Designing a minibinder against archaeal ribosomal protein L38e

How does a small helical protein grip a surface crowded with lysine and arginine? These side chains are flexible and well hydrated, so a partner must compensate for the water and freedom they lose on binding. This is the problem posed by the archaeal 50S ribosomal protein L38e, at a site made of a sheet, a loop and the amino terminus. All structures and binding outcomes here come from computer prediction, not laboratory measurement.

Target sequence: MPKEIKDVDRFVLLANSEAIEMRVKRVKDTVKLKLRTSKSLYTLKLDPESAEEIIKKIKCQVIEI

Starting binder: SEAERQALLRALVGFARYLKRLVRLGLGMSRADMTRRAFDAMSDIEDIADGDENYDYALYREIMRYGAAYAPSEDAVITFDDVEAVINADD

In silico complex, binder last:
């Protein structure tokens, strides 16, 4: 498993400070938020409602996959 | 299973090494291209390891095909951090 960040607040901070892009993959009842920085790939798995709240806070490019 | 997961991770390390070799030898792969493809491969392997059926099958086949030659020993326990270390190393 890539670097999994379970702390949502830390994930958002990381996304808005270091990320090049975030990719969103929707798998049945789970949304995977895949954050790509220059050196790392981070993953946060959330229920769809929580994921939508986080996506609203993200400043980098968001790509649905 | 953990054995299947380790096989995927070994192939992924091998694939990252393969891509770095292409960069080192000037074979049509920039450093940026290598990083992008390696992260695509990591994401794909993560999905496969999670049991997600919706992954890039063509990329998976490429990882397995080209990763085999450069895969680390079966004795090693591999993490995604190890893969990132290969990607980010200056060698």
């Amino acid at each position: 498993m890539p670097k999994e960040i379970k702390d949502v607040d830390r994930f958002v901070l990381l996304a808005n400070s270091e990320a090049i892009e975030m990719r969103v993959k929707r798998v049945k009842d789970t949304v995977k938020l895949k954050l790509r920085t220059s050196k790392s790939l981070y993953t946060l798995k959330l229920d769809p409602e929580s994921a939508e709240e986080i996506i609203k806070k993200i400043k980098c490019q968001v790509i649905e996959i | 299973s953990e054995a299947e997961r380790q096989a995927l991770l070994r192939a992924l390390v091998g694939f990252a090494r393969y891509l770095k070799r292409l960069v080192r030898l000037g074979l049509g792969m920039s450093r940026a291209d290598m990083t992008r493809r390696a992260f695509d491969a990591m994401s794909d392997i993560e999905d496969i390891a999670d049991g997600d059926e919706n992954y890039d099958y063509a990329l998976y086949r490429e990882i397995m095909r080209y990763g085999a030659a450069y895969a680390p020993s079966e004795d090693a326990v591999i993490t995604f951090d190890d893969v990132e270390a290969v990607i980010n190393a200056d060698d």

The binder's second helix lies across the sheet, facing target Arg23, Lys25, Lys32, Lys34, Arg36 and Lys45. Its fourth helix meets the target's amino terminus and the loop from Ser38 to Ser40. Each variant makes one change to the incumbent, the best binder so far, and is compared with it.

E84W replaces a fourth-helix glutamate that forms a salt bridge with target Lys3 and hydrogen bonds with target Ser40 and the Leu41 backbone. If it is introduced, the predicted verdict for binding is severe impairment. Tryptophan lies against the target loop and bonds to the Lys39 backbone, but the glutamate's bonds vanish, as does the bridge from binder Asp40 to target Arg36. The bulky ring may disturb how the binder sits.

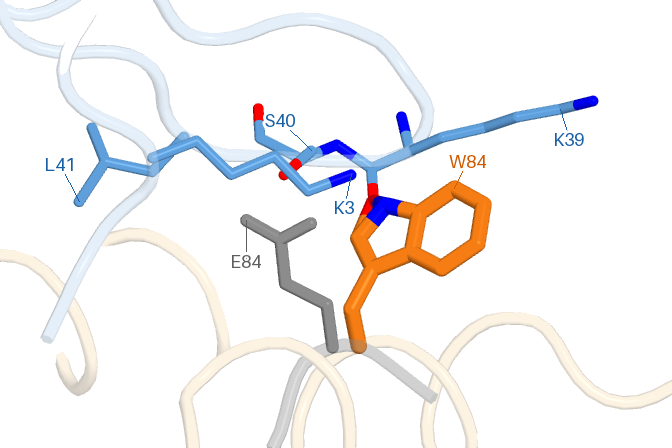
E84W, with the old side chain gray, the new one orange, and target Lys3, Lys39, Ser40 and Leu41 blue. Throughout, dashed lines are the polar contacts of just the one model drawn; some don't hold up in repeat predictions, and the text doesn't count them.

E46Q alters a second-helix glutamate that pairs with target Lys34, hydrogen bonds to Thr43 and touches Pro2. When modeled, it appears to impair binding. Glutamine keeps the hydrogen bond but loses the salt bridge, and a backbone hydrogen bond between binder Ser43 and target Lys34 also goes. Since the two side chains are nearly the same shape, the missing charge is the likely cause.

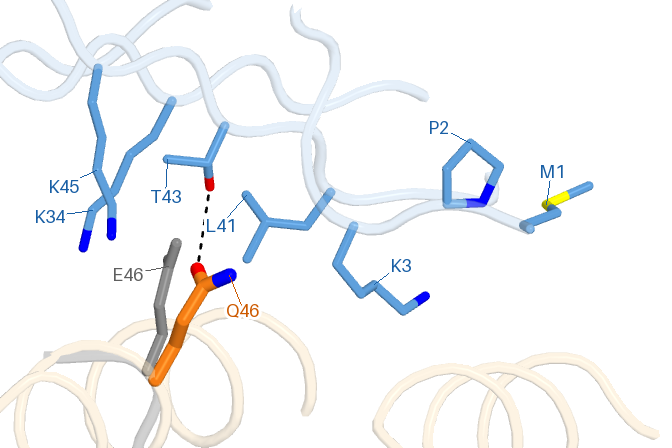
E46Q near target Pro2, Lys34 and Thr43.

F80R puts arginine in place of a fourth-helix phenylalanine resting against target Met1 and Pro2. For predicted binding, the change is inconsequential, and the incumbent stays. Arginine touches target Met1 and Lys3, while binder Leu9, Ile45 and Ala49 gather around that methionine, perhaps making up for the lost ring.

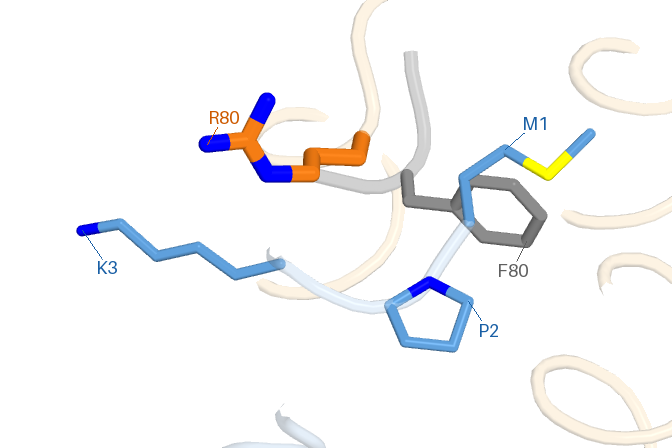
F80R beside target Met1, Pro2 and Lys3.

N88W enlarges a fourth-helix asparagine that touches target Lys39 and hydrogen bonds to its backbone. By the model's reckoning, this variant is a weaker binder than the incumbent. Tryptophan retains both interactions and also reaches target Ser38, so the contacts do not explain the decline.

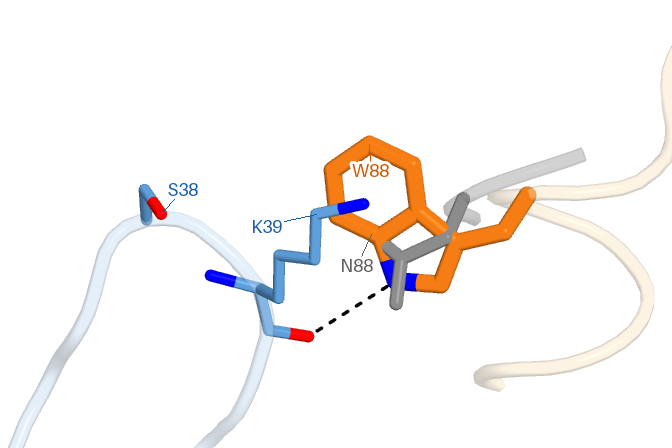
N88W beside target Ser38 and Lys39.

F80Y adds a hydroxyl to the ring that meets target Met1 and Pro2. The computed verdict is essentially no change, so phenylalanine stays. Tyrosine touches the same residues, and its hydroxyl apparently finds no partner on the target.

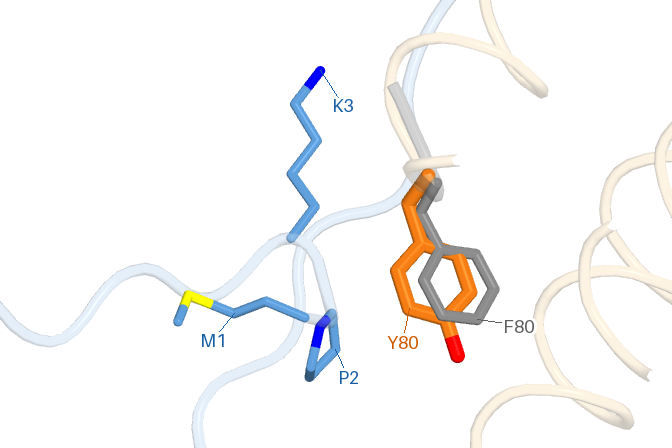
F80Y with target Met1, Pro2 and Lys3.

D52F removes a binder loop aspartate that pairs with target Lys25 and touches Val27. The modeled change appears to weaken binding. Phenylalanine spreads across target Lys25, Val27, Thr30 and Lys32, but this broader contact probably cannot repay the loss of a salt bridge.

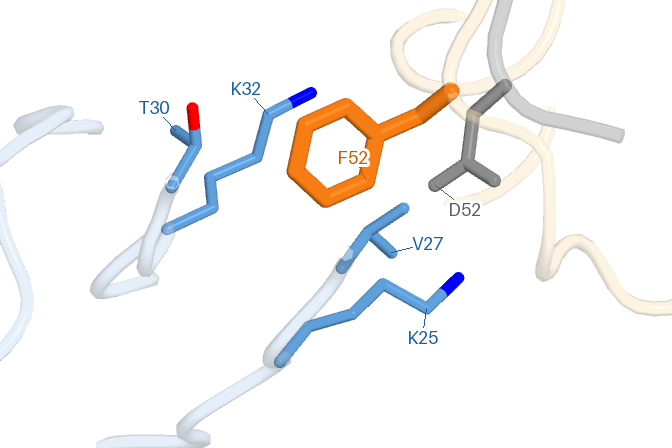
D52F among target Lys25, Val27, Thr30 and Lys32.

E84L returns to the glutamate bonded to target Lys3, Ser40 and the Leu41 backbone. For predicted binding, the change is beneficial, and this variant becomes the incumbent. Leucine simply rests against target Ser40, while binder Leu9, Ile45 and Ala49 gain contact with target Met1. Those gains also accompany F80R, so they are unlikely to be the whole explanation. Leucine may fit without tryptophan's bulk or the cost of stripping water from glutamate.

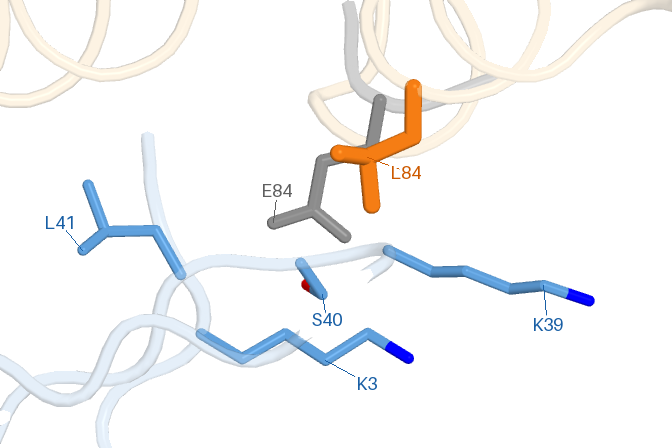
E84L near target Lys3, Lys39, Ser40 and Leu41.

F80E exchanges the ring against target Met1 and Pro2 for an acid. By the model's reckoning, the variant is a stronger binder, and the change is carried forward with E84L. Glutamate touches only target Met1, which binder Ile45 releases, while binder Asp50 settles against target Lys32. Glu80 forms no salt bridge, but longer-range attraction to the positive target could explain why it helps where arginine and tyrosine do not.

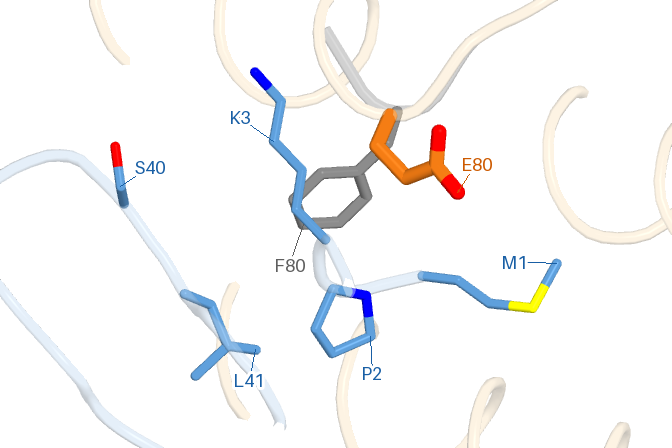
F80E near target Met1, Pro2 and Lys3.

N88Y replaces the asparagine bonded to the backbone of target Lys39. With tyrosine there, the predicted verdict is a large loss of binding. The hydrogen bond moves to the target Ser38 backbone, and binder Phe39, Leu9 and Asp50 lose packing against target Lys39, Met1 and Lys32, respectively. Accommodating the ring may shift the wider interface.

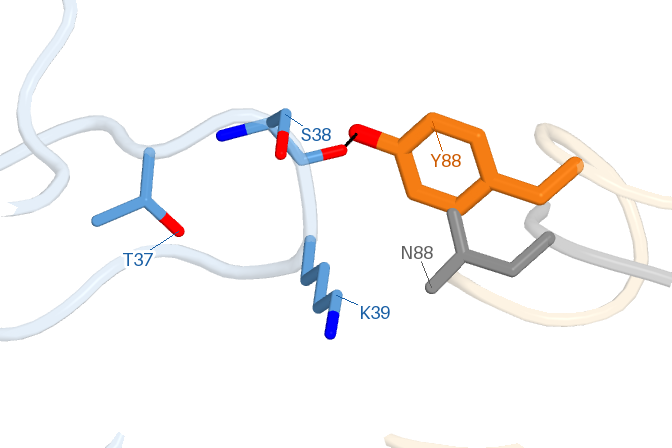
N88Y beside target Thr37, Ser38 and Lys39.

M42Y changes a second-helix methionine that, in the incumbent, touches target Pro2. When modeled, it appears to enhance binding, and it joins E84L and F80E in the new incumbent. Tyrosine contacts target Met1, Pro2 and Leu41 and hydrogen bonds to the Met1 backbone. Elsewhere, binder Ile45 regains target Met1 and binder Asn54 adds a bond to target Lys25, though binder Asp81 loses a bridge to target Lys3. A ring with a polar tip seems well suited to a nonpolar patch edged by exposed backbone.

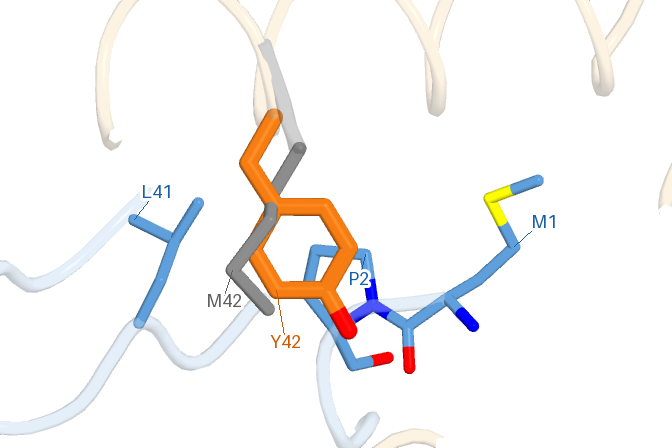
M42Y with target Met1, Pro2 and Leu41.

I45P substitutes proline for the second-helix isoleucine touching target Met1. For predicted binding, this is very harmful. No reliable arrangement of the complex emerges, so there are no new contacts to read. Proline lacks the amide hydrogen that a helix needs, and it probably distorts the main binding helix.

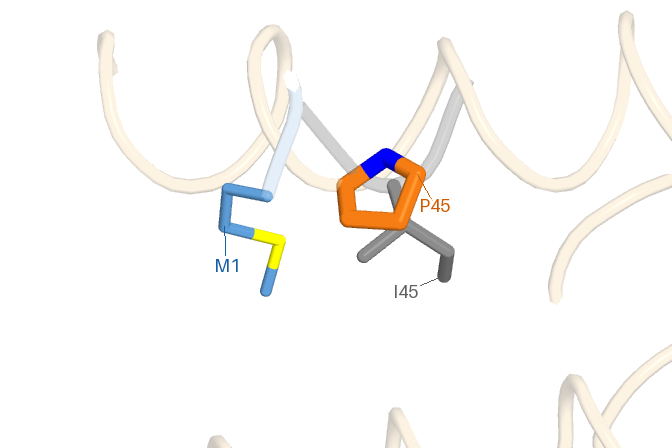
I45P beside target Met1.

D47Y replaces a second-helix aspartate that bridges target Lys25, Lys32 and Lys34. The model rates this variant a far weaker binder and cannot place it with confidence. A large neutral ring presumably leaves the clustered lysines without their shared countercharge.

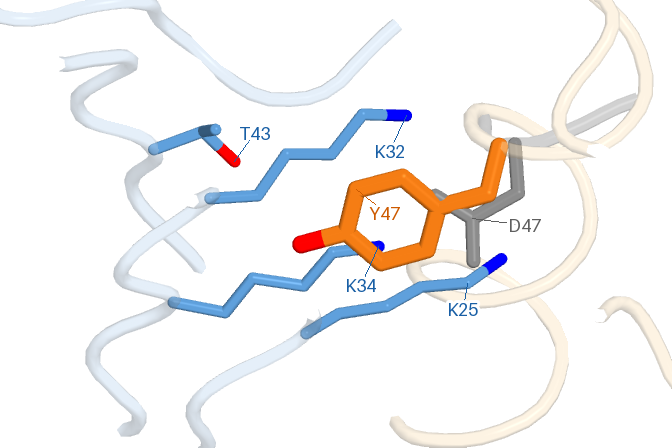
D47Y, laid onto the earlier design's pose, with target Lys25, Lys32, Lys34 and Thr43.

L84G removes the leucine side chain, which now only grazes target Lys39 and Ser40. The computed verdict is severe impairment. Glycine makes no lasting contact, and the links from binder Asp40 to target Arg36 and from the binder Asn54 side chain to target Lys25 are lost, although binder Asp81 regains target Lys3. Glycine may loosen the helix, which would make leucine more valuable than its light contact suggests.

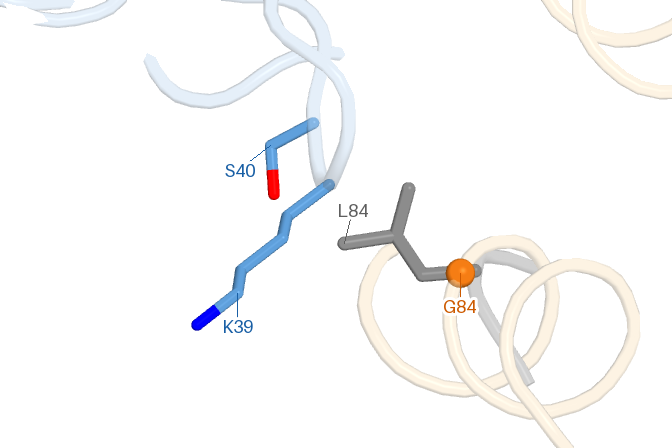
L84G near target Lys39 and Ser40.

D47G strips away the acid shared by target Lys25, Lys32 and Lys34. In the model, it appears to impair binding greatly. Glycine merely brushes target Lys25, the position's salt bridges disappear, and binder Asp40 loses its bridge to target Arg36. Since both a large and a tiny replacement fare badly, lost charge is the simplest common explanation.

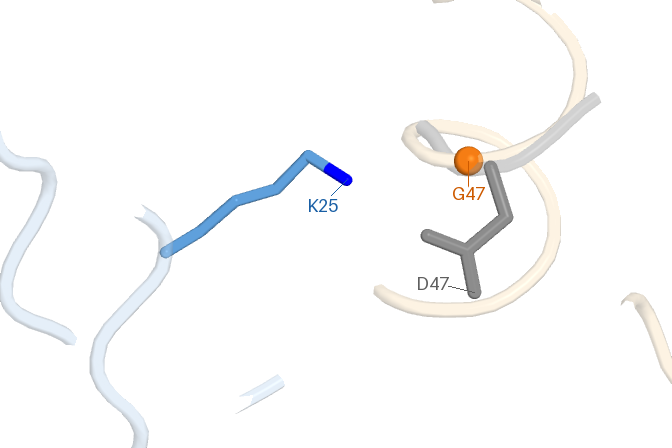
D47G beside target Lys25, with the old binder laid onto the new pose.

E46V puts a short, branched side chain where glutamate engages target Lys34, Thr43 and Pro2. For predicted binding, the change is very damaging. Valine keeps only the proline contact, and binder Tyr42 and Ile45 let go of target Met1. The glutamate's polar bonds may help hold its neighbors in position.

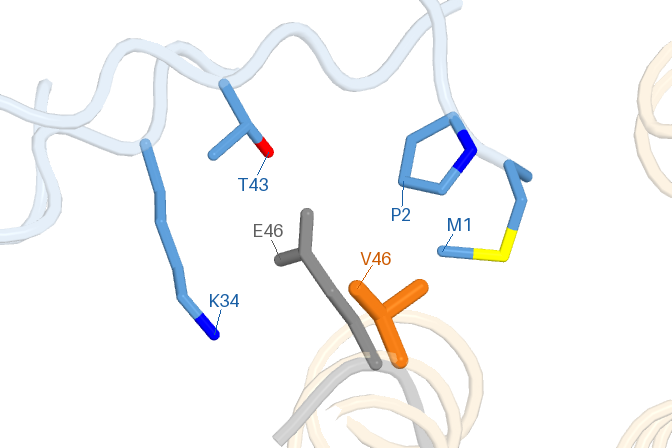
E46V with target Met1, Pro2, Lys34 and Thr43.

N88D turns the amide bonded to the target Lys39 backbone into an acid. By the model's reckoning, this variant binds far more weakly. Aspartate makes no stable contact, though binder Glu80 gains one with target Pro2. Unlike asparagine, aspartate cannot donate a side-chain hydrogen bond to a backbone carbonyl, which may matter more here than a nearby positive charge.

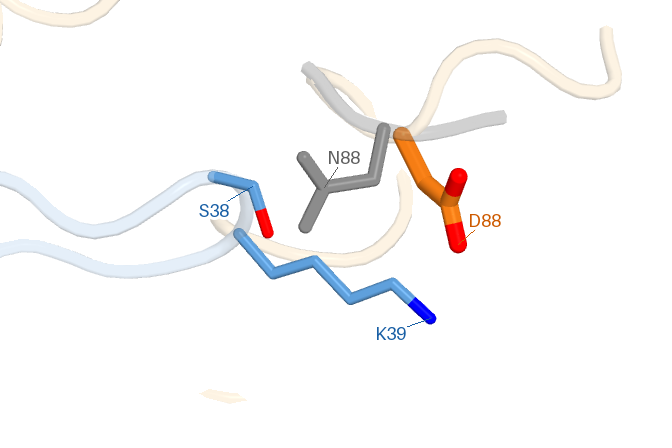
N88D beside target Ser38 and Lys39.

E46M offers a flexible nonpolar chain in place of the glutamate meeting target Lys34, Thr43 and Pro2. The predicted verdict is a large impairment. Methionine touches only the proline, while binder Arg5 and Leu9 lose target Met1 and binder Tyr42 loses its hydrogen bond there. Together with glutamine and valine, this suggests that neither length nor polarity substitutes for the carboxylate.

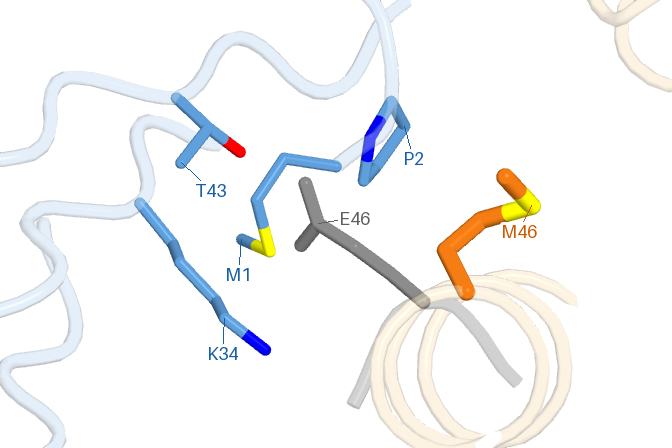
E46M with target Met1, Pro2, Lys34 and Thr43.

The best design overall carries M42Y, F80E and E84L. It is predicted to bind far better than the starting design, with a confidently modeled interface.

Final binder: SEAERQALLRALVGFARYLKRLVRLGLGMSRADMTRRAFDAYSDIEDIADGDENYDYALYREIMRYGAAYAPSEDAVITEDDVLAVINADD

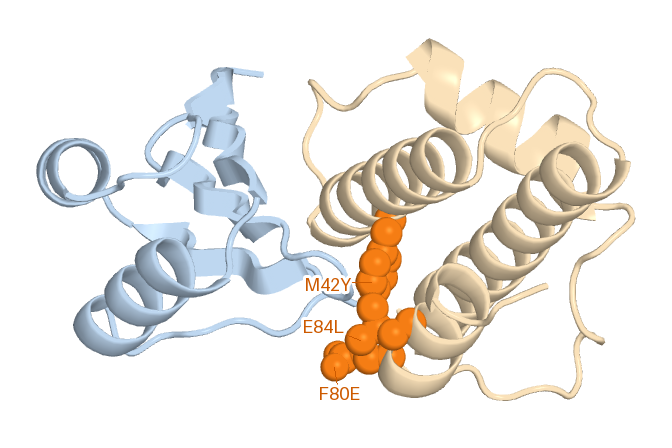
The final complex, with the target pale blue, the binder pale orange and the changed side chains as orange spheres.

For this target, the predictions favor an intact helix and adjoining loop that present acids to the basic sheet. Binder Glu46 pairs with target Lys34, binder Asp47 with target Lys25, Lys32 and Lys34, and binder Asp52 with target Lys25 and Lys32. Binder Phe39, Asp40, Ser43 and Asp50 extend this face, although no variant tests them.

Around that charged center, the predictions favor tyrosine at binder position 42 to hold the target's amino terminus, a medium-sized nonpolar residue such as leucine at 84, and asparagine at 88 for the target loop's backbone. Position 80 is tolerant, with glutamate the best of those tried. They disfavor neutralizing the central acids, proline or glycine at the helical positions tested, large rings at 84 or 88, and aspartate at 88, where even this positive target appears to prefer a small, neutral hydrogen-bond donor.